# Side-chain swaps in a nanobody against a Pseudomonas aeruginosa copper-binding protein

The starting design was a 112-residue nanobody (VHH) that lay against strands and adjoining loops of a copper-binding protein from Pseudomonas aeruginosa. All structures described here, and every gain, loss or absence of effect, were estimated by computation rather than measured.

Target sequence: MKTRYLYATLLLALTFGAQAETMPGMAMEDMQTQQAAATATAEGTVKAIAPDRASITVAHGAVPTLRWPPMTMRFKITPEQSHGLTVGDRVTFDFRVDAGAASIVAIRRQ

Starting nanobody: EVQLVESGGGLVQAGGSLRLSCVASGIIVGHDMYAWYRQPPGNERDWVATIVVMVIKKADSVKGRFTVSRDNAKNTLYLQMNSLEPEDTATYYCWDNSRAIWGQGTLVTVSS

Residues are numbered sequentially along each chain, not by an antibody scheme. The target's A99–G100 loop was held by binder framework residues Y37 and W47, together with T50 of CDR2 and W95 of CDR3. Beside them, M33 of CDR1 rested on target M73, V97, G100 and A101. V52 and V53 of CDR2 covered a hydrophobic patch formed by target W68, P69 and M71, while N97 of CDR3 was hydrogen-bonded to target R74. Each candidate was made from the best design so far, called the parent, and compared with it.

## 1. T50L

The T50L swap was predicted to impair binding. The threonine had hydrogen-bonded to the backbone of target A99, and with leucine the complex could not be modelled reliably. Leucine is larger and has no hydroxyl, so it probably suited this backbone contact poorly.

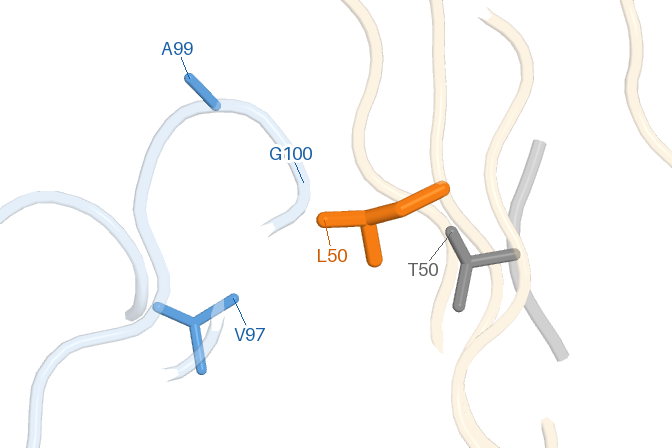
The T50L swap beside target V97, A99 and G100, with the old side chain in gray, the new one in orange and target residues in blue. Dashes in these pictures mark polar contacts in a single prediction; the discussion ignores those that don't recur across predictions.

## 2. H31F

H31F gave a better predicted binder, which became the parent. In CDR1, the histidine had only grazed target P69 and M71, and the phenylalanine made no consistent contact. The side-chain hydrogen bond between binder N97 and target R74 was lost. These contacts did not explain the gain.

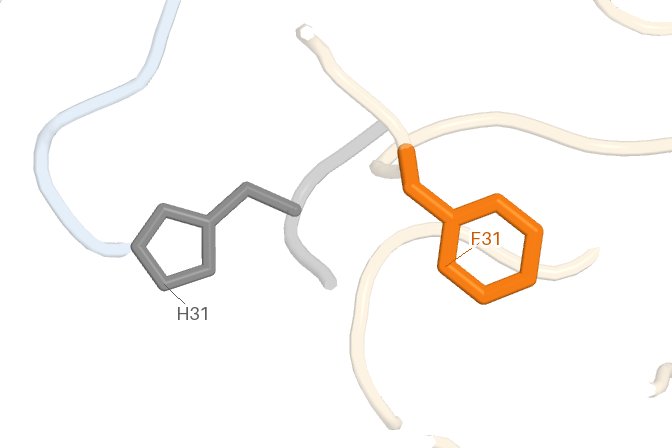
H31F, with the old binder laid onto the new pose and no target residue near enough to draw.

## 3. V53I

The V53I candidate was a much poorer predicted binder. Valine had rested on target P69; isoleucine reached M71 as well, but the nanobody shifted. The added methylene may have been hard to fit without disturbing the rest of the interface.

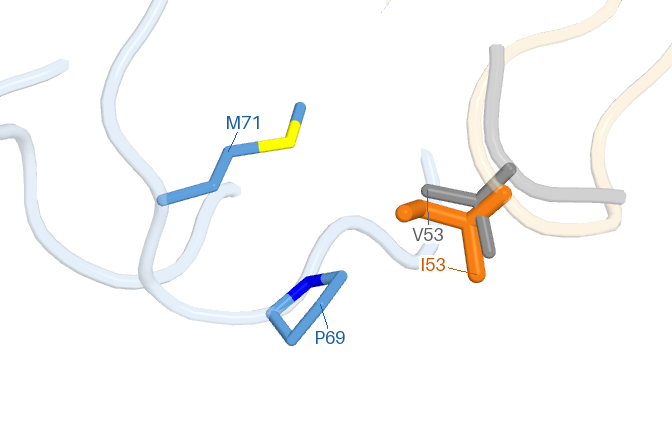
V53I beside target P69 and M71.

## 4. S98L

S98L was predicted to improve binding greatly and was carried forward. The CDR3 serine had sat at the fringe of target T72, M73 and R74, whereas leucine settled against T72 and M73. Binder N97 regained its side-chain bond to R74, and binder Y37 lost its packing against target G100. Leucine probably helped by covering nonpolar parts of the strand that a short, polar serine left exposed.

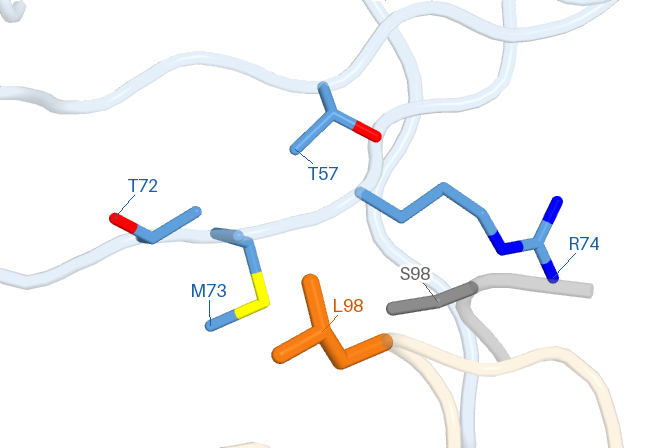
S98L with target T57, T72, M73 and R74.

## 5. V52W

With V52W, predicted binding was severely impaired. The valine had fitted against target W68 and M71, and the tryptophan variant had no dependable placement on the target. An indole ring was probably too bulky for this space.

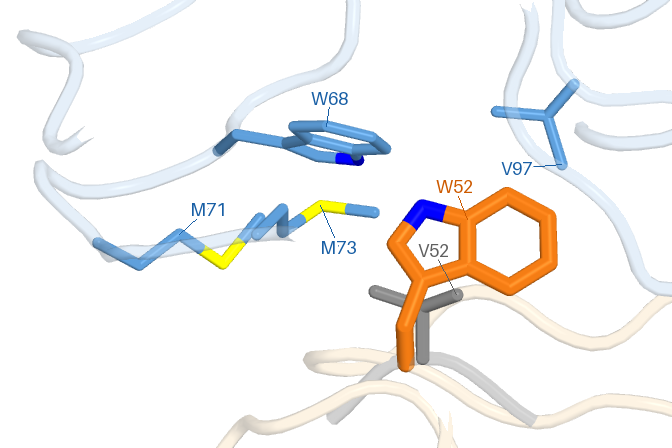
V52W among target W68, M71, M73 and V97.

## 6. V52L/V55A

The double swap V52L/V55A produced a much poorer predicted binder. Leucine 52 kept contact with target W68 but not M71, and alanine 55 lost the valine's marginal contact with target L66 and R67. The nanobody shifted, bringing its W47 against target G100 and its W95 and A100 against target R74, while N97 lost a bond to R74. Either swap could have caused the decline.

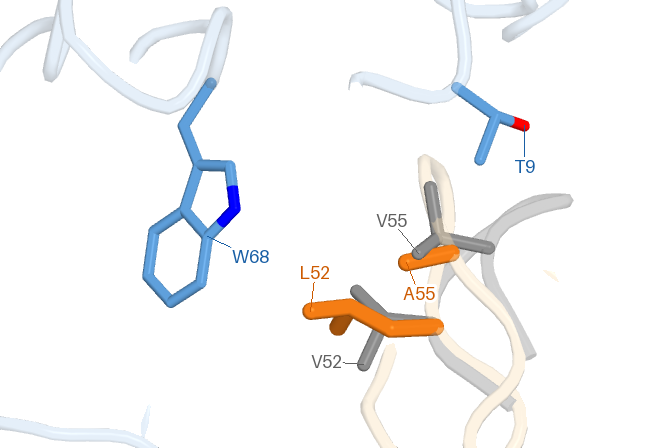
V52L/V55A with target T9 and W68, the old binder laid onto the new pose.

## 7. V55L

V55L was predicted to improve binding and entered the parent. Where valine had merely brushed target L66 and R67, leucine lay against target V97. Binder V53 gained contact with target W68 and M71, and binder W47 bonded to the backbone of target A99, although N97 lost its side-chain bond to R74. The longer aliphatic side chain may have seated CDR2 more fully by reaching a hydrophobic partner.

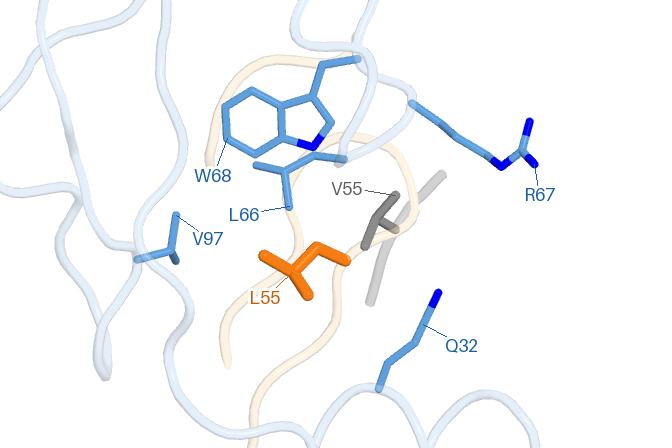
V55L with target Q32, L66, R67, W68 and V97.

## 8. K57Y

The K57Y swap made the nanobody a far poorer predicted binder. Lysine had lain along target V97 and hydrogen-bonded to its backbone; tyrosine, in a shifted pose, only skimmed target A18 and W68. Binder T50, V53 and L55 also lost their respective contacts with target A99, W68 and V97. The rigid ring apparently could not follow the path of the flexible lysine.

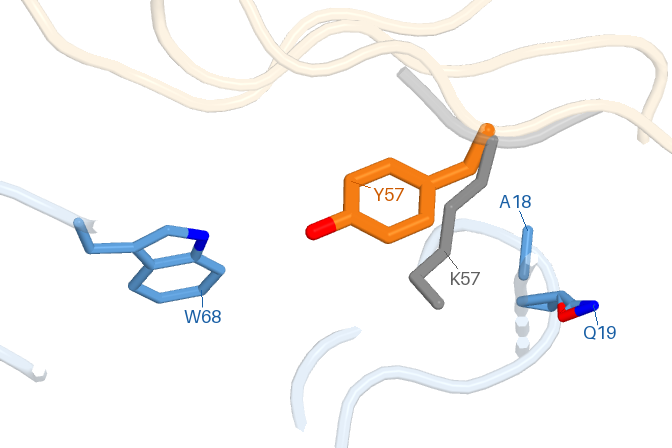
K57Y with target A18, Q19 and W68, the old binder superimposed on the new pose.

## 9. M54N

M54N left predicted binding essentially unchanged and was not kept. Methionine had no stable partner, while asparagine hydrogen-bonded to target W68 and the backbone of L66. Binder L55 also reached W68. The new bonds may only have repaid the cost of removing water from the polar groups.

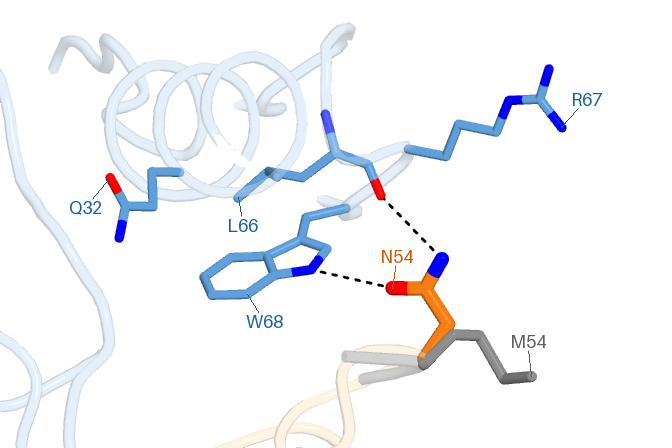
M54N with target Q32, L66, R67 and W68.

## 10. K58R

The K58R candidate was neither a better nor a poorer predicted binder, so the parent stood. Lysine had made no lasting contact, and arginine formed a salt bridge with target E29 as the pose shifted. Salt bridges exposed to water often contribute little, which may have been the case here.

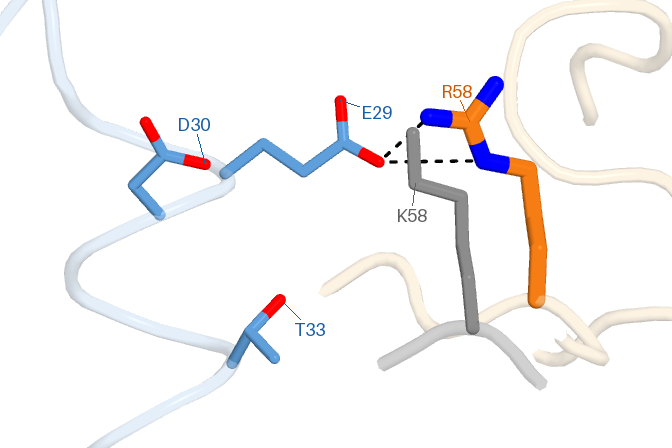
K58R near target E29, D30 and T33.

## 11. L55P

L55P was predicted to impair binding strongly. Proline gave up the leucine's contact with target V97 and found no replacement. Binder W47 lost its bond to target A99 and V53 left target M71, although Y37 bonded to target G100 and V52 met M71. Besides removing a hydrophobic contact, proline may have distorted the CDR2 backbone.

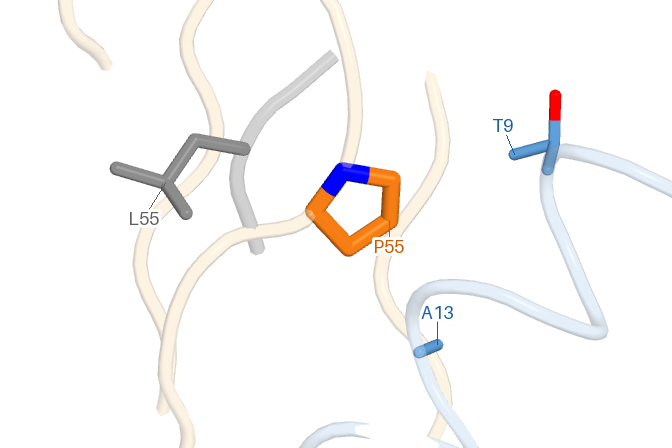
L55P with target T9 and A13, the old binder laid onto the new pose.

## 12. M33L/K57M

Together, M33L/K57M had no appreciable effect on predicted binding, and neither swap was retained. Leucine 33 still touched target M73 and A101 but exchanged V97 and A102 for G100. Methionine 57 stayed against target V97 without the lysine's hydrogen bond, and binder W47 lost its bond to target A99. Nonpolar contact seemed sufficient at both positions, though opposing effects could have cancelled.

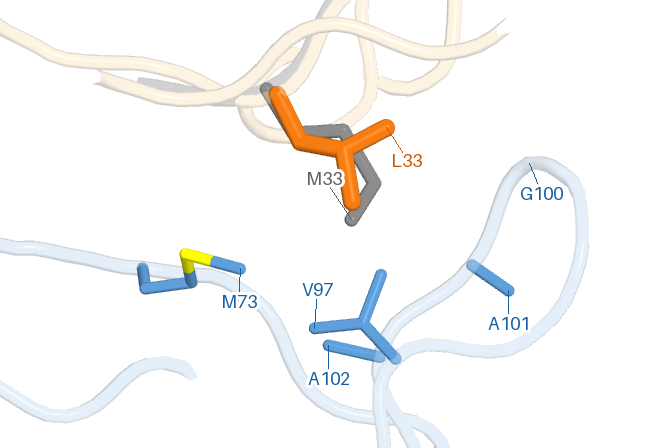
M33L with target M73, V97, G100, A101 and A102.

## 13. N97Y

N97Y yielded a much poorer predicted binder. Asparagine had bonded to target R74 through its own backbone and had also bonded to the backbone of R74. With tyrosine, no trustworthy pose emerged. A large ring probably obstructed this close approach to the target strand.

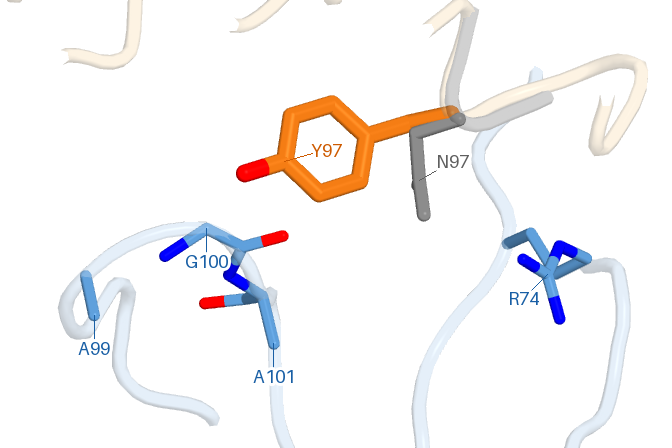
N97Y laid onto the earlier design's pose, with target R74, A99, G100 and A101.

## 14. K57Y/L98Q

K57Y/L98Q was predicted to impair binding greatly. The nanobody adopted a different pose, in which tyrosine 57 touched target V97 without the lysine's backbone bond. Glutamine 98 only grazed target T72 and R74, in place of the leucine's fit against T72 and M73. Because K57Y had been very damaging alone, the cost of L98Q could not be separated.

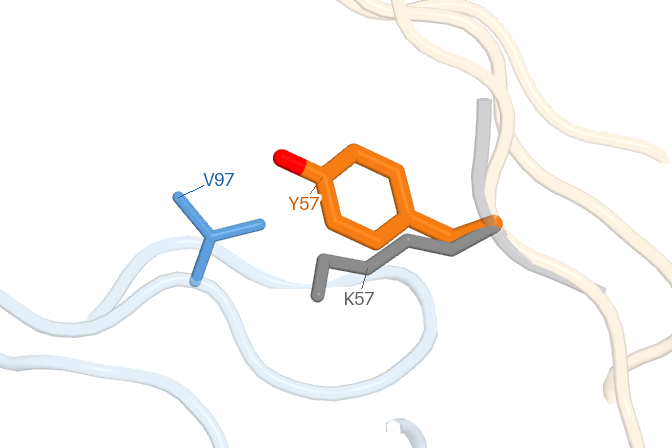
K57Y with target V97, the old binder laid onto the new pose.

## 15. N97L

The N97L candidate was a far poorer predicted binder. The parent's asparagine had been hydrogen-bonded to target R74, and the leucine variant could not be placed with confidence. Since leucine is much nearer to asparagine in size than tyrosine is, the result suggested that the amide's polarity or shape mattered as well.

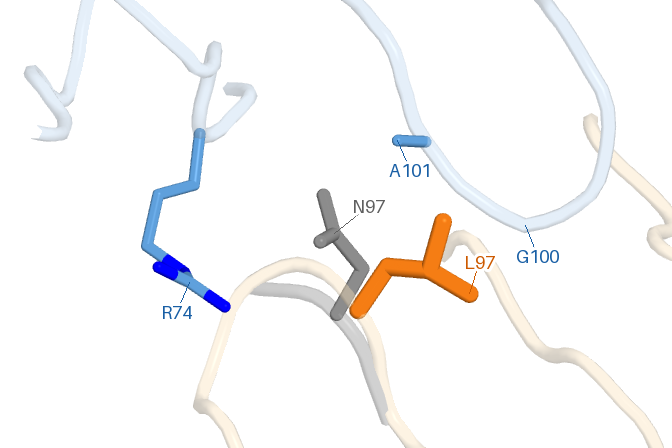
N97L laid onto the earlier design's pose, with target R74, G100 and A101.

## 16. V53Q

Predicted binding was sharply impaired by V53Q. Valine had contacted target W68, P69 and M71, but glutamine retained only P69 and the pose shifted. Taken with V53I, this suggested that the patch favored a side chain that was both compact and nonpolar.

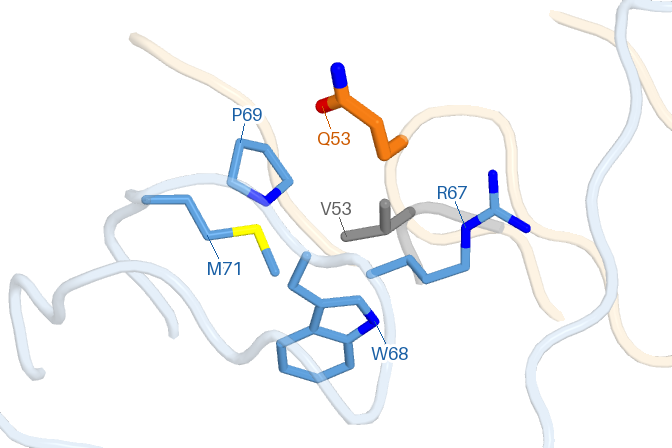
V53Q with target R67, W68, P69 and M71.

## 17. W95E

W95E gave a much poorer predicted binder. Tryptophan had only lightly touched target R74 and G100, and glutamate remained at the edge of G100. However, binder W47 and T50 both lost their bonds to the backbone of target A99. The tryptophan may therefore have acted indirectly, supporting the surface that received this loop.

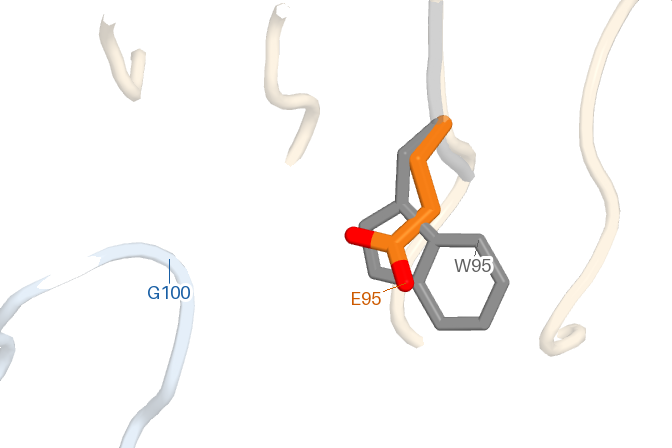
W95E with target G100, the old binder superimposed on the new pose.

## 18. F31N/K57L

F31N/K57L was predicted to improve binding, and both swaps passed into the parent. Phenylalanine 31 had by then come to rest on target P69, whereas asparagine only brushed P69 and M71. Leucine 57 lost the lysine's hydrogen bond but lay against both V97 and D98 of the target. This broader packing was a plausible source of the gain, although neither swap was tested alone.

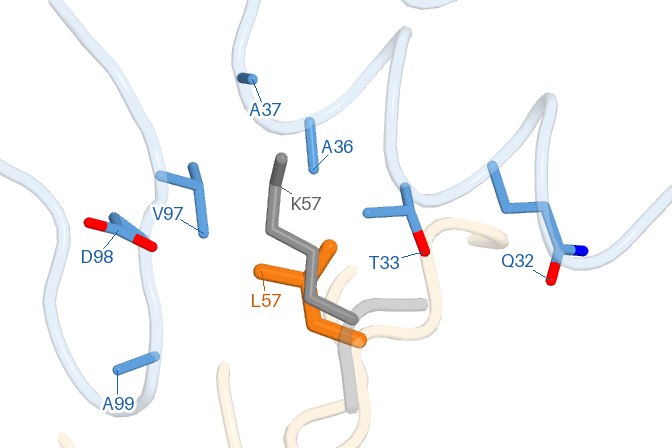
K57L with nearby target residues, including A36, V97, D98 and A99.

## 19. L98I

The L98I candidate was a poorer predicted binder and was set aside. Leucine had spanned target T72 and M73, while isoleucine touched only T72. Branching closer to the backbone probably kept the side chain from reaching the methionine.

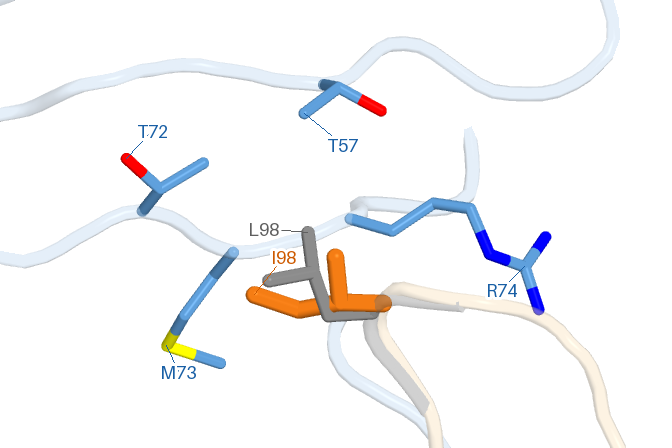
L98I with target T57, T72, M73 and R74.

## The final design and what the target favors

The best design was candidate 18, which carried H31N/V55L/K57L/S98L relative to the start. It was a far better predicted binder than the starting nanobody, and its interface was modelled with confidence.

Final nanobody: EVQLVESGGGLVQAGGSLRLSCVASGIIVGNDMYAWYRQPPGNERDWVATIVVMLILKADSVKGRFTVSRDNAKNTLYLQMNSLEPEDTATYYCWDNLRAIWGQGTLVTVSS

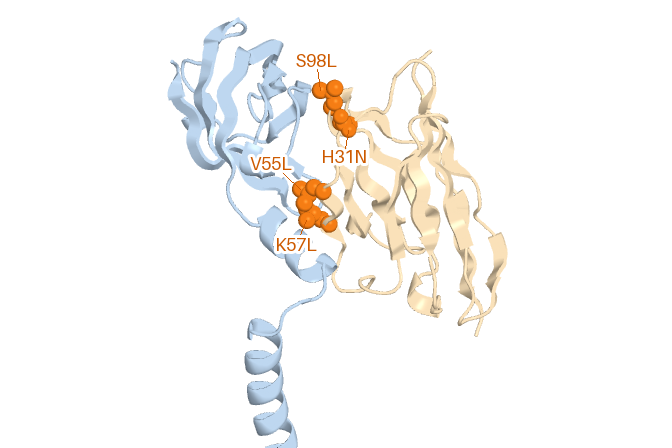
The final complex, with the target in pale blue, the binder in pale orange and the side chains that differ from the start as orange spheres.

The predictions favored a largely aliphatic binding surface with closely matched side-chain sizes. Valines at binder positions 52 and 53 covered target W68, P69, M71 and M73. Leucines at 55 and 57 flanked target V97 and extended to A36 and D98, respectively, while binder M33 lay against target M73, G100 and A101. Leucine at 98, across target T72 and M73, gave the largest predicted gain of any step and was preferred even to isoleucine.

Polar groups were favored at a few sites: binder W47 and T50 bonded to the backbone of target A99, and N97 bonded through its own backbone to target R74. The predictions also favored keeping W95 despite its limited direct contact, whereas new polar contacts from positions 54 and 58 brought no evident benefit. They argued against larger side chains at 52 and 53, leucine at 50, proline at 55, tyrosine at 57, glutamate at 95, and leucine or tyrosine at 97.